User: The target is the Bifidobacterium UPF0102 protein GA0061077_0641: MDNNIASVQQLTKHYNTKASVEPSEDTEENSLAQLEQKLTAPALSNKQLGAVGEQYAAAWLGKLGWQVLARNWKTRFGELDIIMITDEHIVVFVEVKTRRARRFGTPQEAITSHKQAHLRHAATLWLAGPGKSVYRTGIRFDAMSIHLEGNTPKVQHIPGAF

The starting binder is a nanobody: QVQLVESGGGLVQAGDSLRLSCAASGLTVSTNNMGWFRQAPGREREFVASINSRGRTLYGTDSVKGRFAISRDNAKNTMYLQMNSLKPEDTAVYYCAAQGRSGVIIGGEYWGQGTQVTVSS

Where does it sit?

Reply: Against the target's strands and adjoining loops. With each chain numbered sequentially, binder CDR2 meets target Q67, I85 and D87, CDR3 lies along target Q67 to R71 and reaches P130 and V134, and the framework hydrogen-bonds to target S133. All structures and binding outcomes here are computed, not measured.

User: Is the E109K variant a tighter or looser binder than the start?

Reply: Neither; predicted affinity is about the same, so the start remains the current lead. Binder E109 in CDR3 only grazes target A19 and S20, and lysine finds no stable partner. The binder shifts, and its S53 gains a hydrogen bond to target E29.

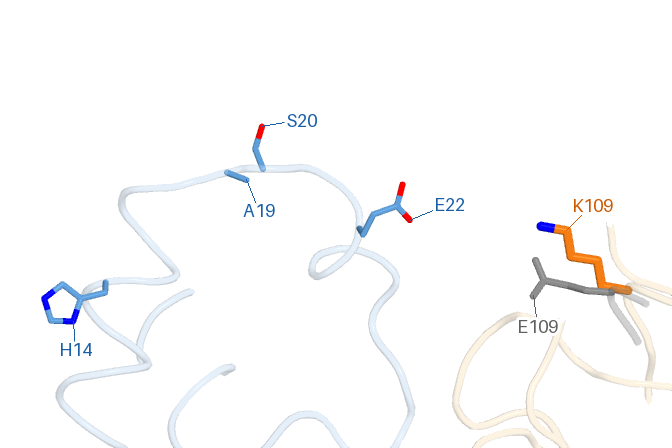
E109K is shown with the old side chain gray, the new one orange, and target H14, A19, S20 and E22 blue. In every panel, a dashed line is a polar contact in that particular model; only those that persist from model to model count as bonds in the text.

User: Does G103L/Y110R improve on the current lead?

Reply: No, predicted binding declines. In CDR3, leucine makes little contact, while arginine gives up the tyrosine's packing against target V21. Binder S102 also loses its hydrogen bond to target R71. Either mutation could be responsible.

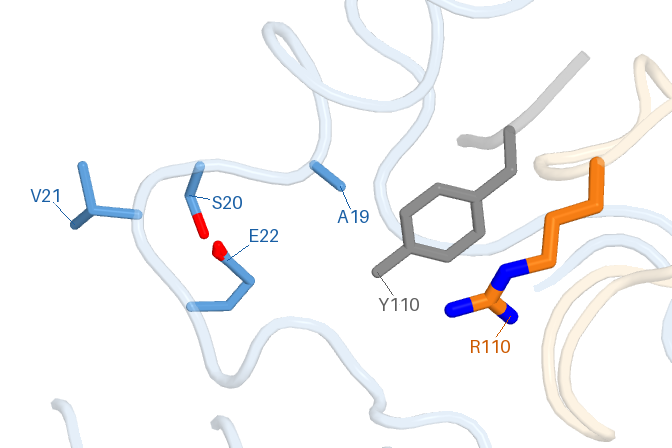
Y110R is shown with target A19, S20, V21 and E22.

User: How does N52T/I106N/G108F alter recognition of the target?

Reply: Predicted recognition worsens greatly, with no reliable placement of the binder. Beforehand, binder N52 hydrogen-bonds to target Q67, binder I106 rests on target P130 and V134, and binder G108 has no stable partner. Polar asparagine may suit that nonpolar patch poorly, but its effect is not isolated.

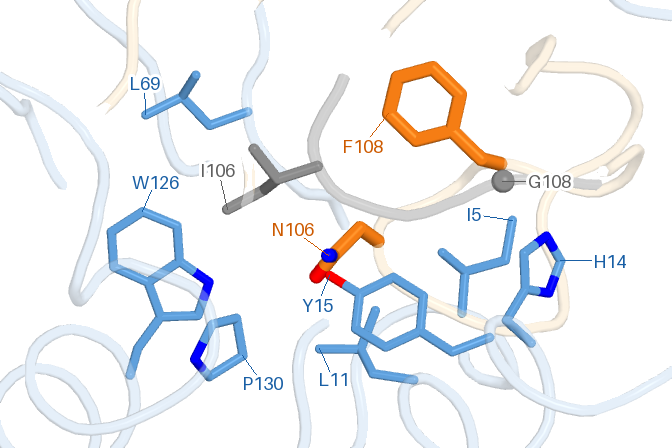
I106N and G108F are overlaid on the earlier pose, near target Y15, L69, W126 and P130.

User: Tell me whether Q99S/G103H/G108A affects binding.

Reply: It seems to: predicted binding improves, and this becomes the current lead. The original CDR3 residues make little or no contact, and their replacements make none that lasts. The binder does resettle, bringing its F47 against target V134 and its L58 against target Q67, so the benefit may come indirectly through loop shape.

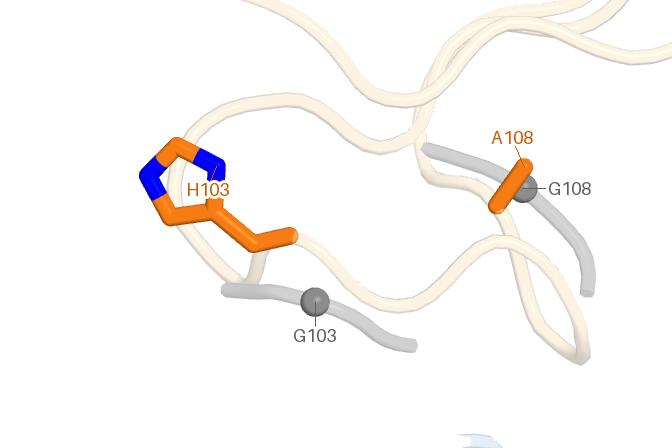
G103H and G108A are shown with the old binder overlaid on the new pose.

User: Is I106R tighter or looser than the current lead?

Reply: Much looser, by prediction. Binder I106 lies against target P130, whereas the arginine variant finds no dependable pose. A long, charged side chain probably fits badly on this hydrophobic surface.

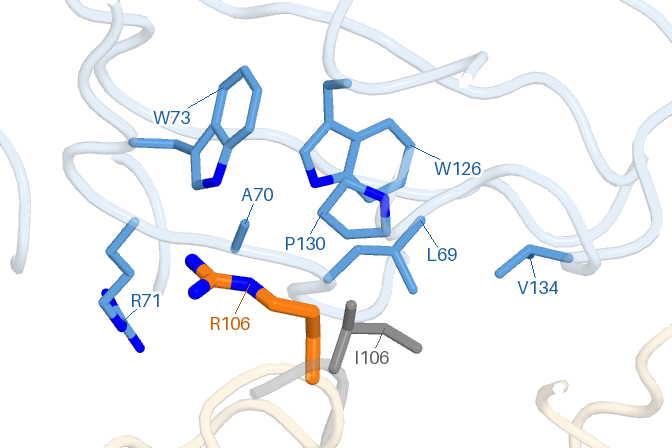
I106R is overlaid on the earlier pose, near target L69, W126, P130 and V134.

User: Does R54N improve binding?

Reply: No, predicted binding is on a par, so binder R54 stays. The pose moves, but neither side chain at this CDR2 position holds a lasting contact here.

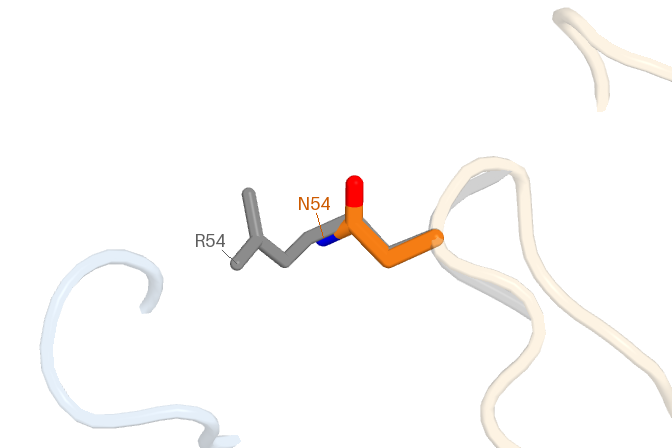
R54N is shown with the old binder overlaid on the new pose.

User: How does G26K/E109R alter recognition?

Reply: Predicted recognition improves, making this the current lead. Neither original residue has a stable partner, and binder K26 still has none, but R109 forms a salt bridge with target E25. Binder T28 and R101 also gain hydrogen bonds to target D26 and E25, respectively. Arginine plausibly suits this acidic loop, although lysine at 109 earlier brings no gain, so charge alone seems insufficient and G26K may contribute.

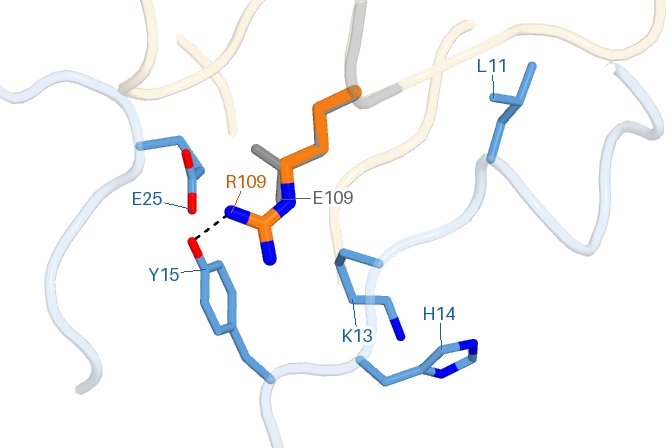
E109R is shown near target H14, Y15 and E25, with the old binder overlaid on the new pose.

User: Tell me whether H103D/R109E affects binding.

Reply: It seems to: predicted binding weakens. Binder position 103 trades contacts with target T27 and E29 for a salt bridge to target R71. Glutamate at 109 rests on target H14 instead of bridging to E25, and binder T28 and R101 lose their hydrogen bonds to the acidic loop. That loop probably repels the added negative charge.

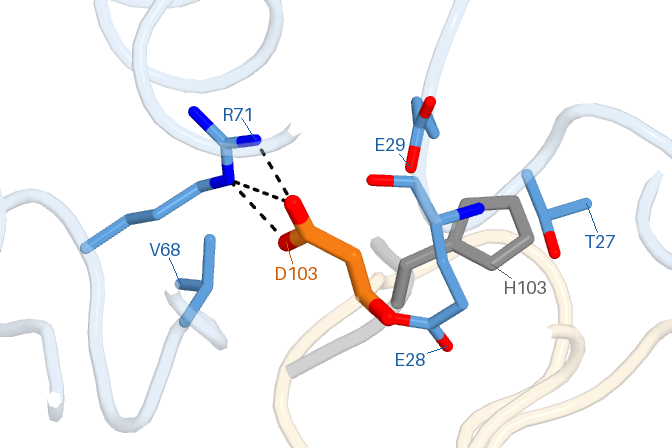
H103D is shown with target T27, E28, E29 and R71.

User: Is L27K/R56S/R109Y tighter or looser?

Reply: Far looser, as modelled. Two salt bridges disappear, binder R56 to target D87 and binder R109 to target E25, along with binder L27's faint contact with the acidic loop. A new bridge from binder E44 to target K132 apparently cannot compensate.

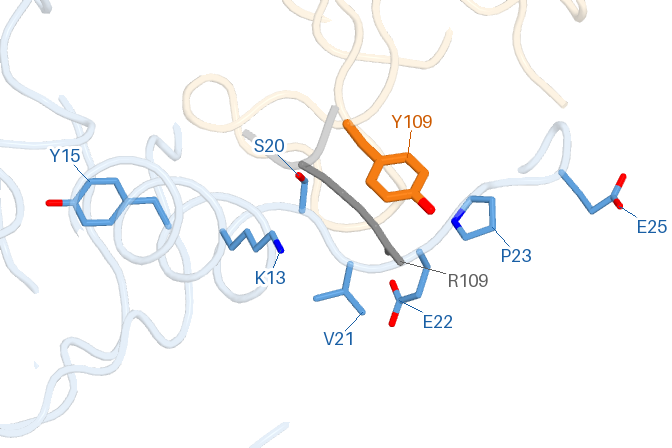
R109Y is shown with target V21, E22, P23 and E25.

User: Does L58D/R101W/V104I improve binding?

Reply: No, predicted binding declines sharply, and no credible pose emerges. In the current lead, binder L58 sits against target Q67 and I85, binder R101 pairs with target E25, and binder V104 skims the strand around target L69. Charging a packing residue and removing a salt bridge could both hurt.

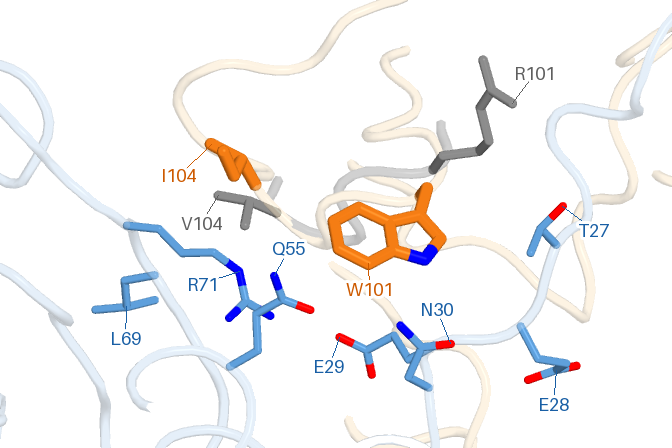
R101W and V104I are overlaid on the earlier pose, near target T27, E29, L69 and R71.

User: How does L27Y/T57S/A108E alter recognition?

Reply: It is predicted to worsen greatly. These positions make marginal contact at most, before or after, so their own contacts explain little. The binder shifts, gaining backbone hydrogen bonds to target V68 and L69 but losing those from its T28 to target D26. Glutamate near the acidic loop may be unfavorable.

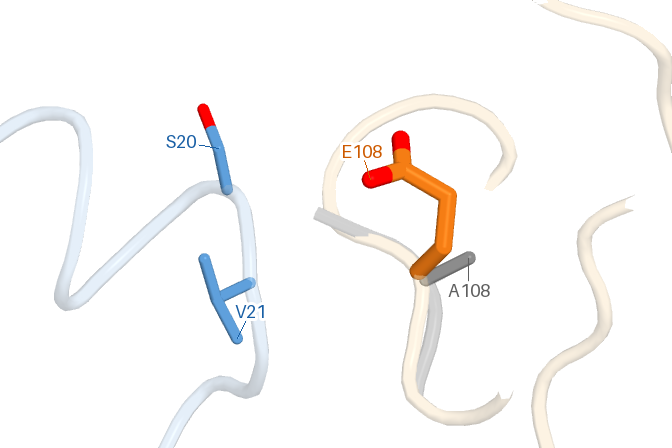
A108E is shown near target S20 and V21, with the old binder overlaid on the new pose.

User: Tell me whether I106L affects binding.

Reply: It seems to: predicted binding improves, and this variant becomes the current lead. Isoleucine touches target P130 and V134, while leucine keeps V134 and exchanges P130 for L69 and W126. The side chains are equal in size, but leucine branches farther from the backbone, which probably fits this hydrophobic patch better.

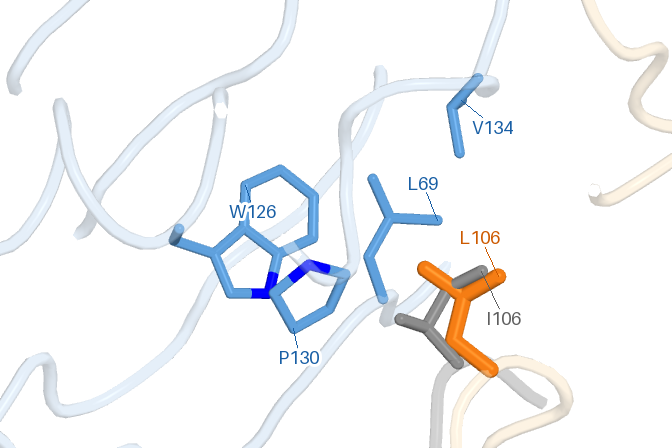
I106L is shown with target L69, W126, P130 and V134.

User: Is L27Y/R56Y/S102T tighter or looser than the current lead?

Reply: Looser, by prediction. Binder Y27 gains packing against target D26, and position 102 still only brushes target R71. Binder Y56 preserves the packing against target G65 and Q67 but loses the salt bridge to D87, which is the likeliest cost.

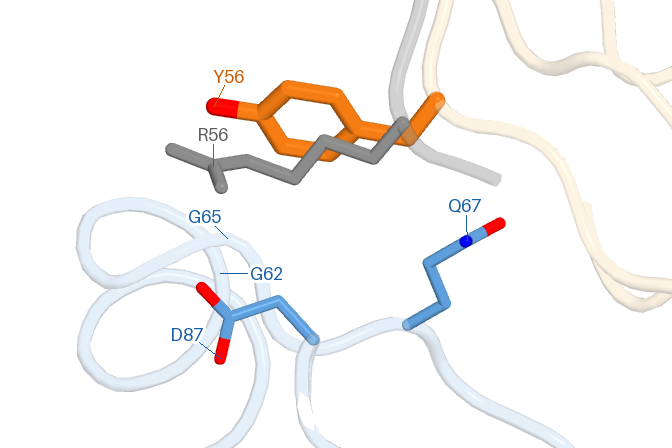
R56Y is shown with target G62, G65, Q67 and D87.

User: Does R54F/L58Y/Y110R improve binding?

Reply: No, predicted binding falls steeply, leaving no trustworthy pose. In the current lead, binder R54 hydrogen-bonds to the backbone of target G62, binder L58 lies against target Q67 and I85, and binder Y110 hydrogen-bonds to target E25. Tyrosine may be too bulky at 58, but the effects cannot be separated.

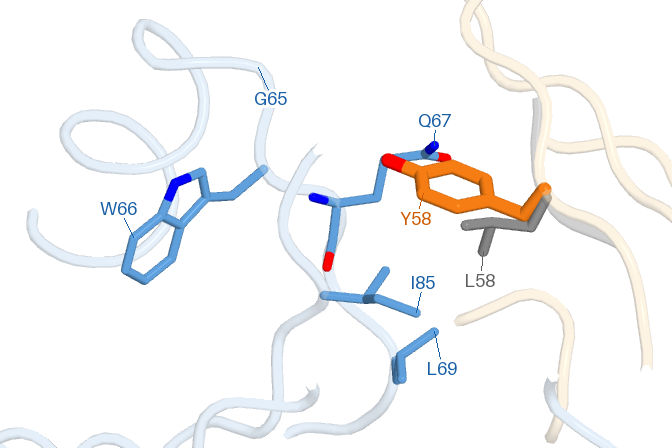
L58Y is overlaid on the earlier pose, near target Q67, L69 and I85.

User: How does H103G/L106T/R109E alter recognition?

Reply: Modelled recognition becomes much worse. Glycine gives up the histidine's contacts with target T27 and E29, and glutamate loses the bridge to target E25. Threonine hydrogen-bonds to the backbone of target L69 but lacks leucine's packing. The hold on both the acidic loop and the hydrophobic patch appears to suffer.

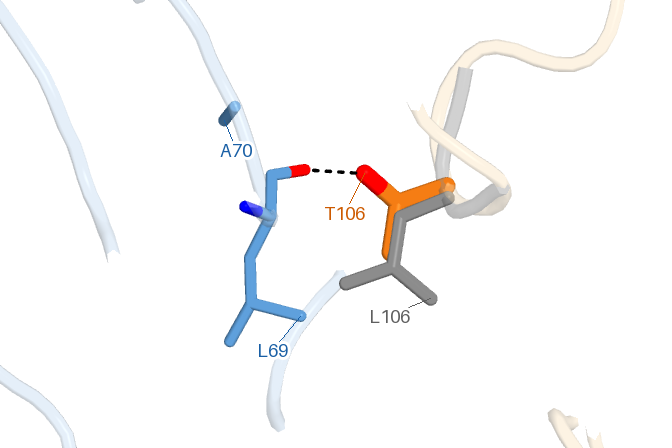
L106T is shown near target L69 and A70, with the old binder overlaid on the new pose.

User: Tell me whether N52R affects binding.

Reply: It seems to: predicted binding weakens greatly. Arginine replaces a hydrogen bond to target Q67 with packing, and forms a salt bridge with target E29. However, the binder moves, breaking its R56 bridge to target D87 and its T28 hydrogen bonds to target D26. The longer side chain probably displaces more than it adds.

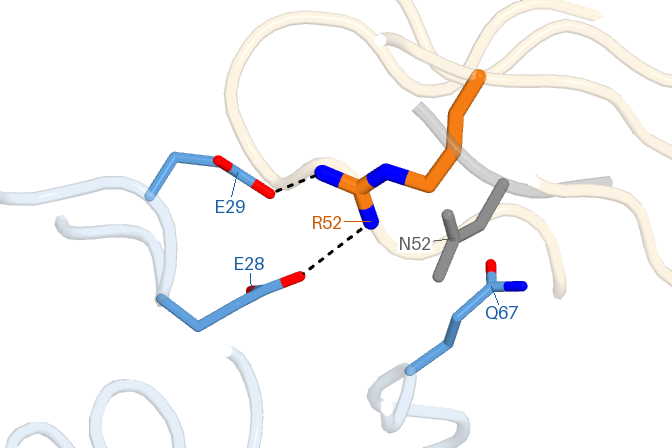
N52R is shown with target E28, E29 and Q67.

User: Is S53D/R101H/L106F tighter or looser?

Reply: Far looser, as computed. Phenylalanine keeps leucine's partners and adds target P130, so lost contact there is not the explanation. Aspartate loses serine's light touch on target E29, and position 101 moves from target E25 to D26, T27 and E28. Binder T28 and H103 lose their hydrogen bonds to that loop, a disruption any of these mutations might cause.

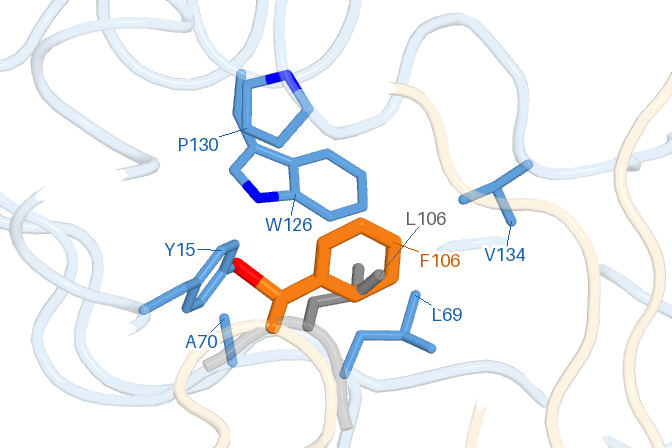
L106F is shown near target L69, W126, P130 and V134, with the old binder overlaid on the new pose.

User: Which design is best overall?

Reply: The one carrying G26K/Q99S/G103H/I106L/G108A/E109R, predicted to bind far better than the start, with a confidently modelled interface: QVQLVESGGGLVQAGDSLRLSCAASKLTVSTNNMGWFRQAPGREREFVASINSRGRTLYGTDSVKGRFAISRDNAKNTMYLQMNSLKPEDTAVYYCAASGRSHVILGARYWGQGTQVTVSS

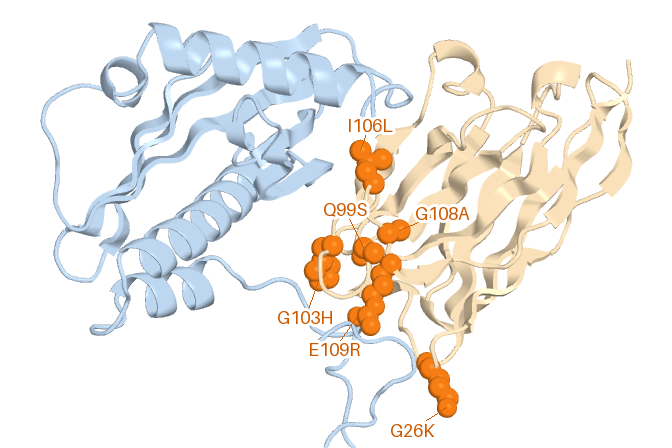
The final complex shows the target pale blue, the binder pale orange, and side chains differing from the start as orange spheres.

User: What does this target want from a binder?

Reply: The predictions favor a hydrophobic side chain at binder 106, with leucine the best tried, against target L69, W126 and V134. At the target's acidic loop, E25 to E29, they favor R109 for a salt bridge, supported by hydrogen bonds from binder T28, R101, H103 and Y110. In CDR2 they favor compact, polar N52 at target Q67, positive R56 at target D87, and aliphatic L58 at target I85. Binder Y59 and T61 add backbone pairing with target Y135 and S133.

They disfavor polar or charged residues at binder 106, arginine at 52, and acidic CDR3 residues near the acidic loop. Only I106L, I106R and N52R show an effect in isolation, so the other preferences are inferred from combined mutations and contacts. They also disfavor gaining a contact at the expense of existing ones: every variant that breaks the hydrogen bonds between binder T28 and target D26 is predicted to bind more weakly.